Nanobody edits against a bacterial antibiotic biosynthesis monooxygenase

The target was a bacterial antibiotic biosynthesis monooxygenase: MILEIADIRIQPGRQADFERAVKQGFDVVFPQAKGFLGHEVRHGIESPERYVLLLHWATLEDHTVAFRGSPLYAQWRGLVGEFFAQPPLVEHFDLIGRSGAPDGTAR

The starting binder was this nanobody: QLQLVESGGGLVQPGGSLRLSCEASGFIFSIKVSAWYRQAPGKQRELVAFIYSSGGIEYADSVKGRFTISRDNAKNTVYLQMNSLRPEDTAIYYCAKGAWDSSGIFSIYWGKGTPVTVSS

Every structure and outcome here was predicted by computation, not measured.

The first mutant combined Val33Asn in the binder's CDR1 with Tyr52Trp in CDR2. The valine had rested on target Gly78, and the tyrosine against target Arg77 and Gly81. With these edits, the complex was predicted to be far less stable. No reliable binding geometry emerged, so added polarity, added bulk or both could have been responsible. The starting design remained the incumbent, the best so far and the basis for the next mutant.

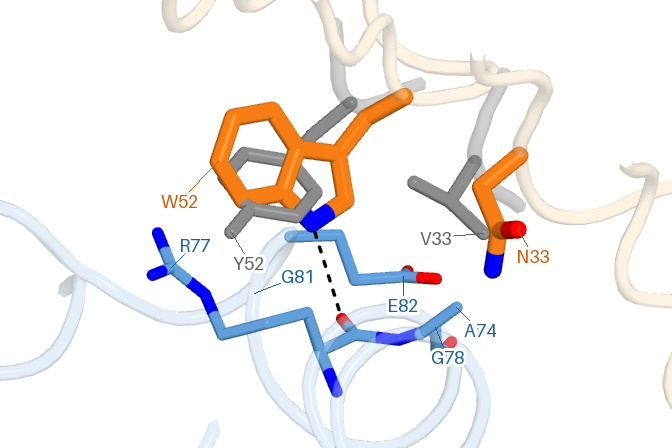
Val33Asn and Tyr52Trp, with old side chains gray, new ones orange, and target residues, including Arg77, Gly78 and Gly81, blue. Only one of the repeated predictions is pictured each time, with dashes for its possible hydrogen bonds; only those that persist from model to model count as bonds in the text.

Next, Tyr52Gln replaced the same ring, while Ser54Tyr replaced a serine that lay against target Glu82. Under these edits, the modelled interface became much weaker. The binder could not be placed with confidence, which suggested that a ring at position 54 was no substitute for one at 52.

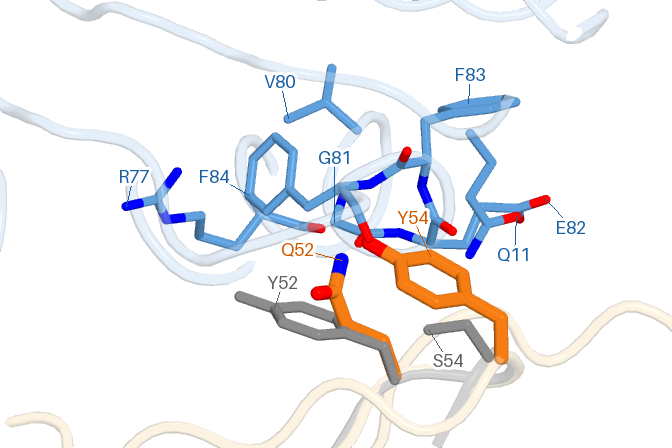
Tyr52Gln and Ser54Tyr, laid onto the incumbent's pose near target Arg77, Gly81 and Glu82.

Ser54Lys then changed only that serine beside target Glu82. When it was introduced, the predicted complex was far weaker, with no dependable pose. A lysine near a glutamate might have looked attractive, but small size may have mattered more here than complementary charge.

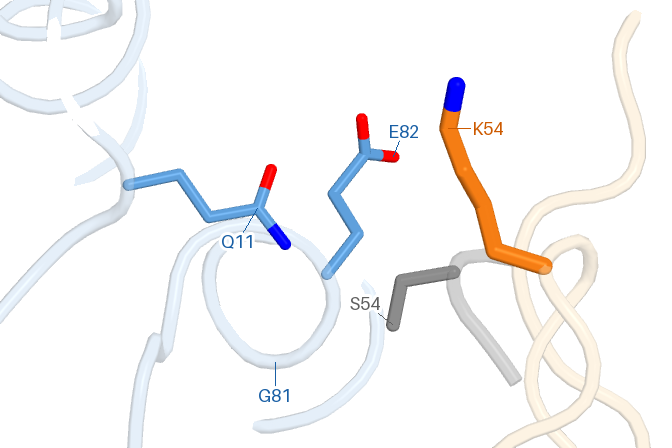
Ser54Lys with target Gln11, Gly81 and Glu82.

Ser53Leu and Ser54Arg altered both CDR2 serines, the first of which had only grazed target Glu82. Predicted affinity fell sharply, and the binding mode was uncertain. Crowding by longer side chains was again plausible, although the two effects could not be separated.

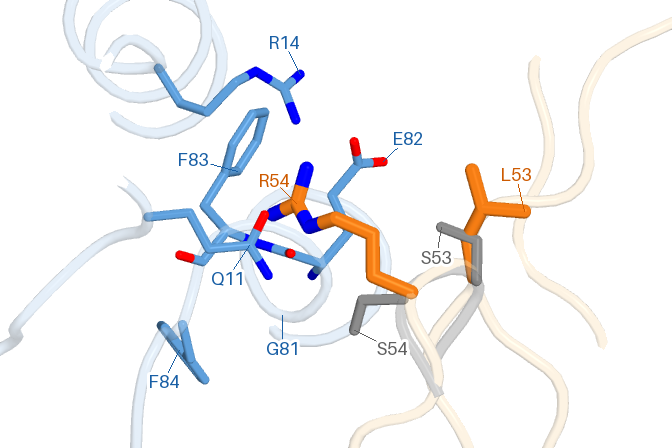
Ser53Leu and Ser54Arg, overlaid on the incumbent's pose near target Gln11, Arg14 and Glu82.

In CDR1, Lys32Arg replaced a lysine that formed a salt bridge with target Glu82. Once the binder acquired this edit, the computed complex was much less stable. No trustworthy contacts were available to explain why. Since arginine kept the positive charge, the shape or reach of the charged group probably mattered too.

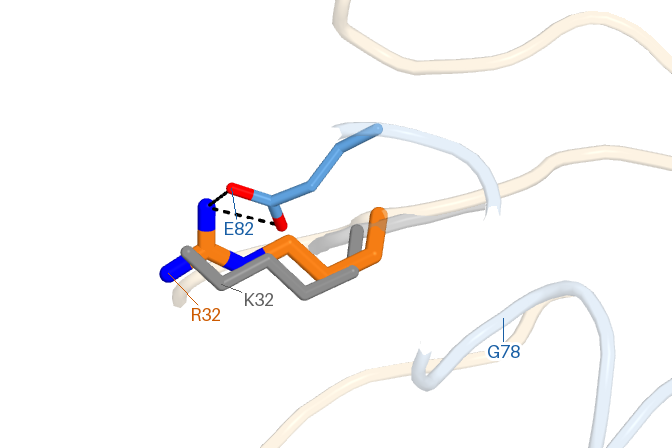
Lys32Arg with target Gly78 and Glu82.

In CDR3, Phe106Tyr added a hydroxyl to a ring that had leaned on target Gly78 and Leu79. The predicted interface became far weaker, leaving the binder's position unresolved. That largely nonpolar patch of helix may have offered the hydroxyl neither room nor a partner.

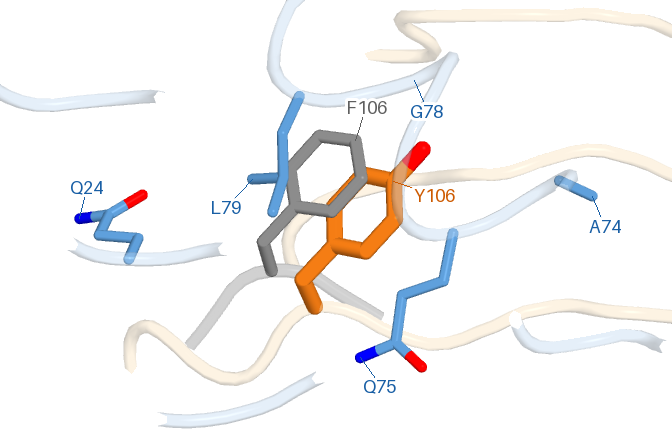
Phe106Tyr with target Gln24, Gln75, Gly78 and Leu79.

Lys32Glu reversed the charge facing target Glu82, and the accompanying Phe50Met removed a CDR2 ring from target Tyr73, Ala74 and Arg77. With both introduced, the modelled complex was much weaker and had no convincing geometry. Repulsion between the glutamates was a likely cost, and lost aromatic packing could have added to it.

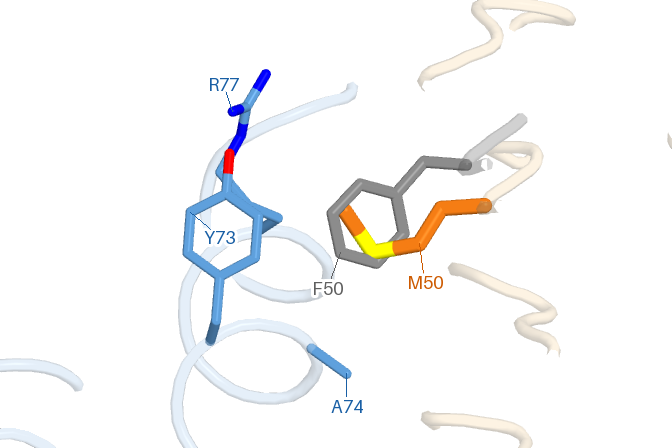
Phe50Met with target Tyr73, Ala74 and Arg77.

Phe106Leu exchanged the ring over target Gly78 and Leu79 for a smaller aliphatic side chain. Predicted affinity rose sharply, and this mutant became the incumbent. The leucine kept both contacts, packed against target Gln75 and made a backbone hydrogen bond with it. Elsewhere, binder Tyr52 gained a hydrogen bond to target Arg77, and binder Lys32 and Ile108 reached target Gly78 and Pro71, respectively, although binder Tyr37 left target Ala74. A more compact hydrophobic residue probably let the whole binding face settle closer to the helix.

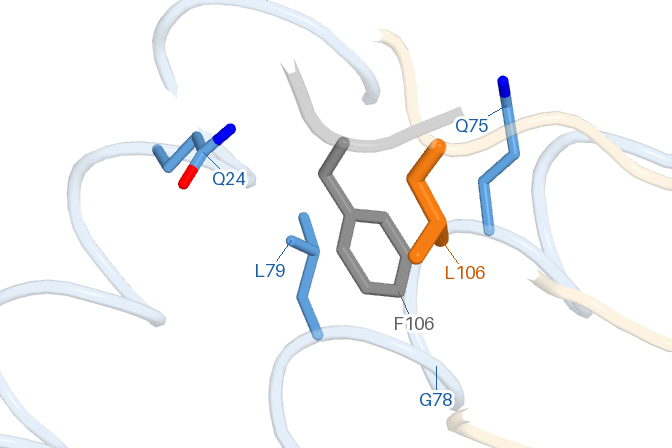
Phe106Leu with target Gln24, Gln75, Gly78 and Leu79.

On that background came Phe50Leu and Ser54Met. The phenylalanine had covered target Tyr73, Ala74 and Arg77, and the serine had touched target Glu82. With this pair, the complex was predicted to be far less stable. Binder Leu50 held the first two contacts but lost the arginine, and Met54 found no lasting partner. New contacts elsewhere, including a hydrogen bond from binder Glu58 to target Tyr73, apparently could not offset the thinner CDR2 packing.

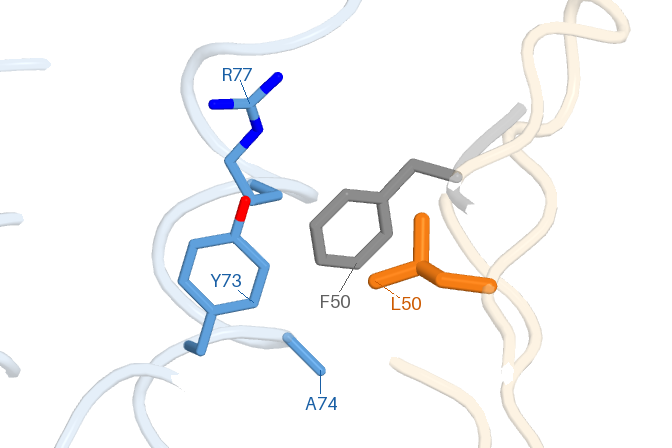
Phe50Leu with target Tyr73, Ala74 and Arg77.

Another mutant joined Ile57Thr in CDR2 to Trp100Leu in CDR3. The isoleucine had just brushed target Pro87, whereas the tryptophan had packed against target Gln24 and Leu79. Under these edits, the modelled interface became stronger, and both passed into the incumbent. Binder Thr57 remained marginal and Leu100 made no consistent contact, but binder Ser53 gained a hydrogen bond to target Glu82. Shedding the bulky ring may have allowed a better seating, though the local contacts did not explain the gain and neither edit was tested alone.

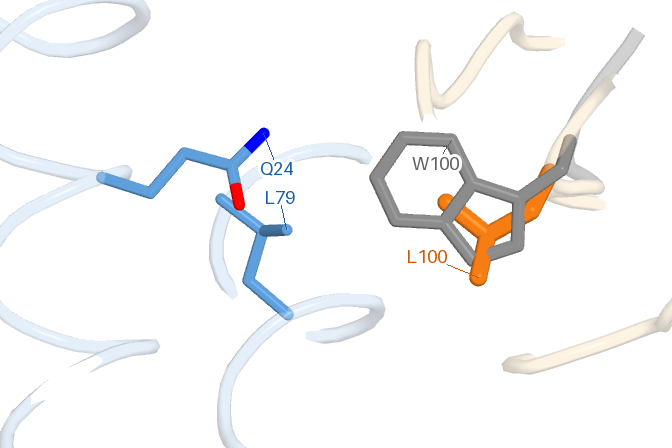
Trp100Leu with target Gln24 and Leu79.

Tyr52Leu was then paired with Leu106Val. By now the tyrosine hydrogen-bonded to target Arg77 and packed against it, Gly81 and Phe84, while binder Leu106 lay on target Gln75 and Gly78. When the pair was introduced, the predicted complex was far weaker. The valine preserved the backbone hydrogen bond to target Gln75, but binder Leu52 lacked the bond to target Arg77 and the contact with Phe84. Binder Ser53 also lost its hydrogen bond. These losses pointed toward CDR2 without clearing the valine.

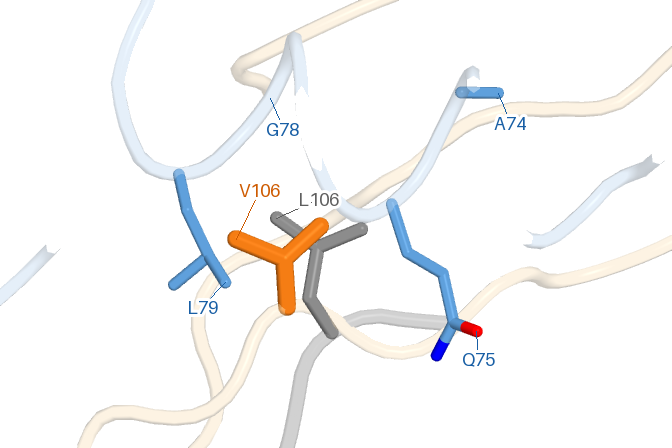
Leu106Val with target Ala74, Gln75, Gly78 and Leu79.

Lys32Ile and Val33Trp changed two residues resting on target Gly78, with the lysine also bridging to target Glu82. Computed affinity dropped steeply, and no credible pose was found. Isoleucine could not supply the charge, and tryptophan may have been too large for the close approach that a glycine permits.

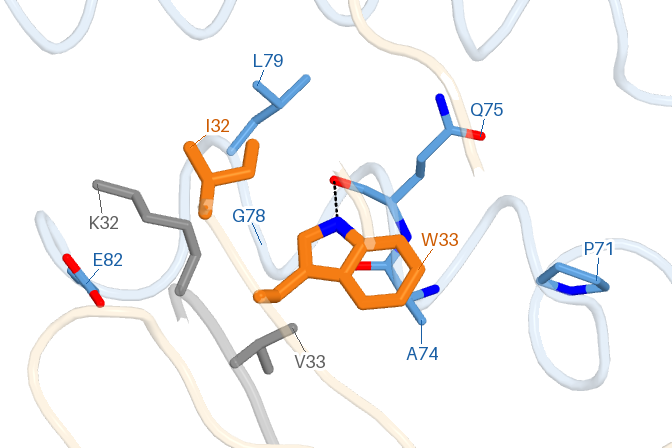
Lys32Ile and Val33Trp with target Ala74, Gly78 and Glu82.

Leu106Tyr and Ile108Asp came together in CDR3, where the leucine had met target Gln75 and Gly78 and the isoleucine had spanned target Pro71, Ala74 and Gln75. With these edits, the modelled complex was much less stable. Its arrangement was uncertain, but a large polar ring and a carboxylate both seemed poorly suited to a surface previously covered by aliphatic groups.

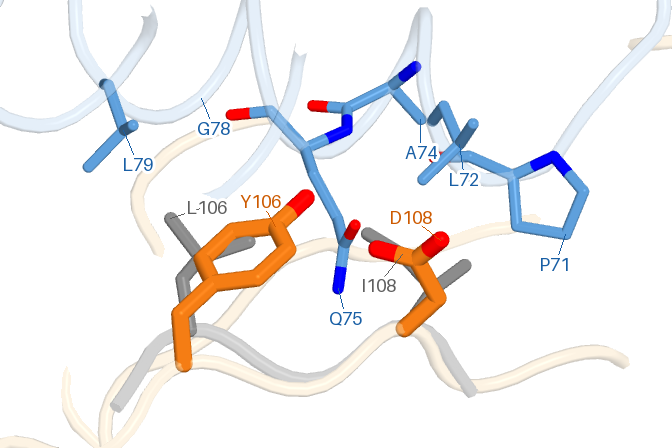
Leu106Tyr and Ile108Asp, laid onto the incumbent's pose near target Pro71, Gln75 and Gly78.

Lys32Thr shortened the side chain that touched target Gly78 and paired with target Glu82. Under this edit, the predicted interface became far weaker. Threonine hydrogen-bonded to the backbone of target Gly78, but the salt bridge disappeared, as did the bonds from binder Tyr52 to target Arg77 and binder Leu106 to target Gln75. The lysine seemed to help hold other loops in register.

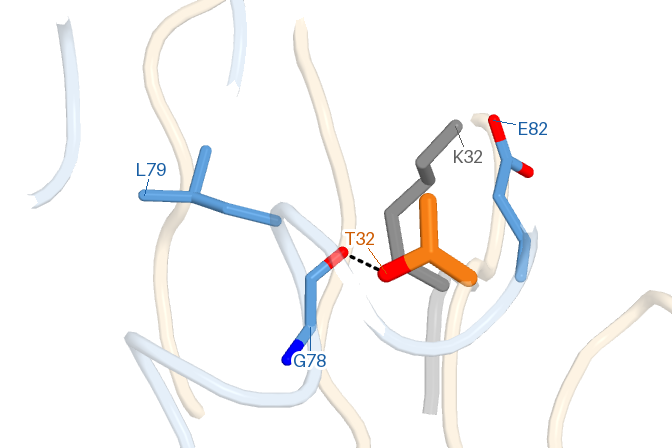
Lys32Thr with target Gly78, Leu79 and Glu82.

Tyr52Phe and Glu58Gln altered two partners of target Arg77, which had made a hydrogen bond with the tyrosine and a salt bridge with the glutamate. With both introduced, the computed complex was much weaker and could not be positioned reliably. The side chains kept roughly their shapes, so the missing hydroxyl, the missing charge or both were the likely cause.

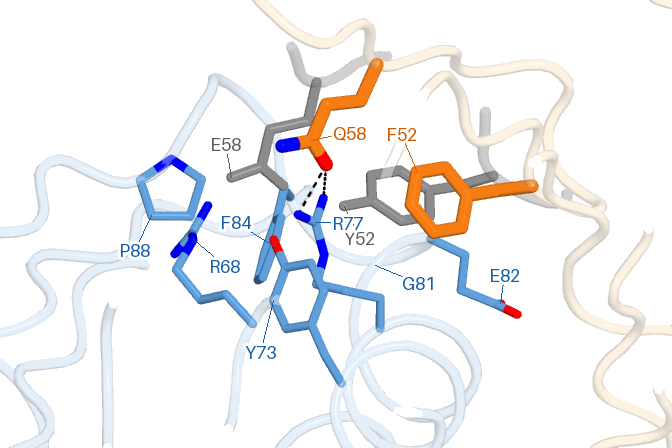
Tyr52Phe and Glu58Gln with target Tyr73, Arg77, Gly81 and Phe84.

Lys32Asn put a neutral amide in place of the lysine at target Gly78 and Glu82. Predicted affinity went far down, with no clear binding mode. Polarity alone apparently could not replace a long, charged side chain.

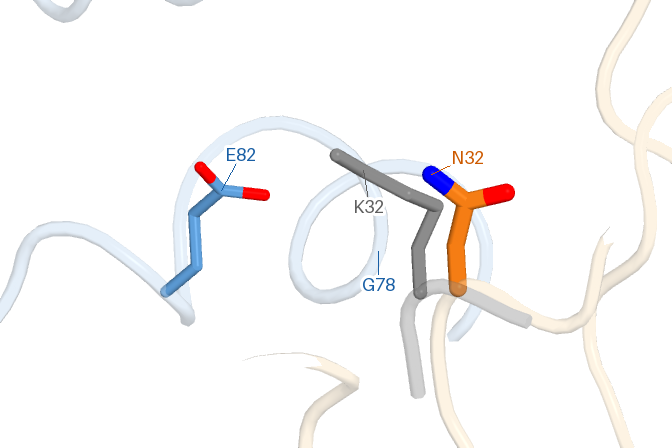
Lys32Asn with target Gly78 and Glu82.

Lys32Ala cut that same partner of target Gly78 and Glu82 back to a methyl group. With this edit, the complex was predicted to be far less stable. Alanine still touched the glycine, but the salt bridge was gone, along with hydrogen bonds from binder Tyr37, Tyr52 and Ser53. This again suggested that the lysine anchored more than its own site.

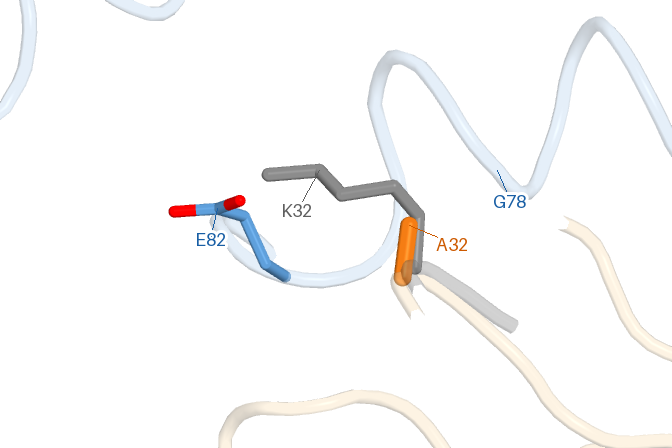
Lys32Ala with target Gly78 and Glu82.

Tyr52Phe, on its own, removed the hydroxyl from the ring that engaged target Arg77, Gly81 and Phe84. The modelled interface became much weaker. The new ring still lay against target Arg77 and Gly81, but lost the hydrogen bond and the Phe84 contact, and binder Ser53 no longer bonded to target Glu82. The hydroxyl therefore appeared important even with binder Glu58 intact.

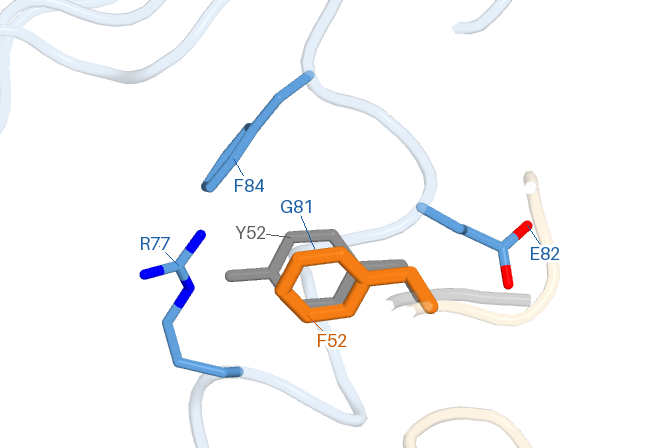
Tyr52Phe with target Arg77, Gly81, Glu82 and Phe84.

Val33Gly and Leu106Tyr changed two residues that met target Gly78, the leucine also engaging target Gln75. When they were introduced, the predicted complex was far weaker and its geometry doubtful. Tyrosine at binder position 106 had already fared poorly alone, and glycine may have cost further packing while loosening CDR1.

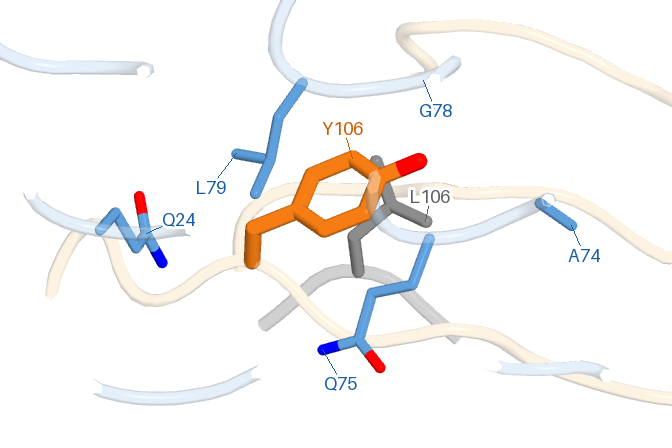
Leu106Tyr with target Gln24, Gln75, Gly78 and Leu79.

The best design overall carried Ile57Thr, Trp100Leu and Phe106Leu. Its interface was modelled with confidence and predicted to be far stronger than that of the start.

Its sequence was: QLQLVESGGGLVQPGGSLRLSCEASGFIFSIKVSAWYRQAPGKQRELVAFIYSSGGTEYADSVKGRFTISRDNAKNTVYLQMNSLRPEDTAIYYCAKGALDSSGILSIYWGKGTPVTVSS

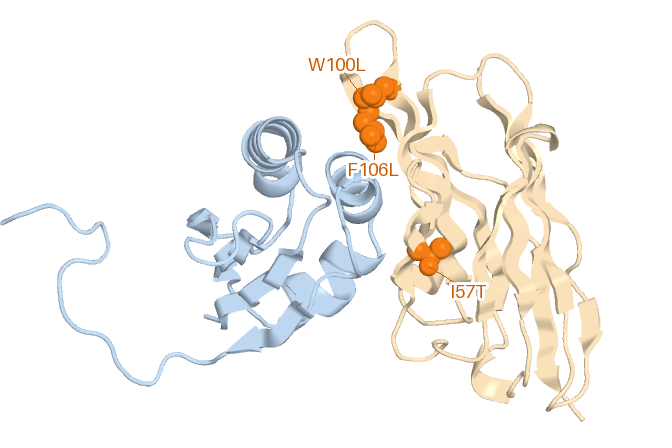
The final complex, with the target pale blue, the binder pale orange and side chains that differ from the start as orange spheres.

The predictions favored a binder that fitted closely along the target's helical stretch from Pro71 to Glu82 and engaged two charges there. Target Glu82 was best served by lysine at binder position 32, supported by small serines at 53 and 54. Target Arg77 was held by binder Phe50, the ring and hydroxyl of Tyr52, and the carboxylate of Glu58. Compact hydrophobic side chains at binder Val33, Leu106 and Ile108 covered target Pro71, Ala74, Gln75 and Gly78. Binder framework residues Tyr37, Gln44, Leu47 and Trp110 completed the face but were never varied.

The clearest things to avoid, judging from single edits to the binder, were replacing Lys32, even with arginine, removing the Tyr52 hydroxyl, placing lysine at 54 and having an aromatic ring at 106. Paired edits argued more tentatively against other large residues at 53 and 54, a charge at 108, and changes to Val33, Phe50 or Glu58.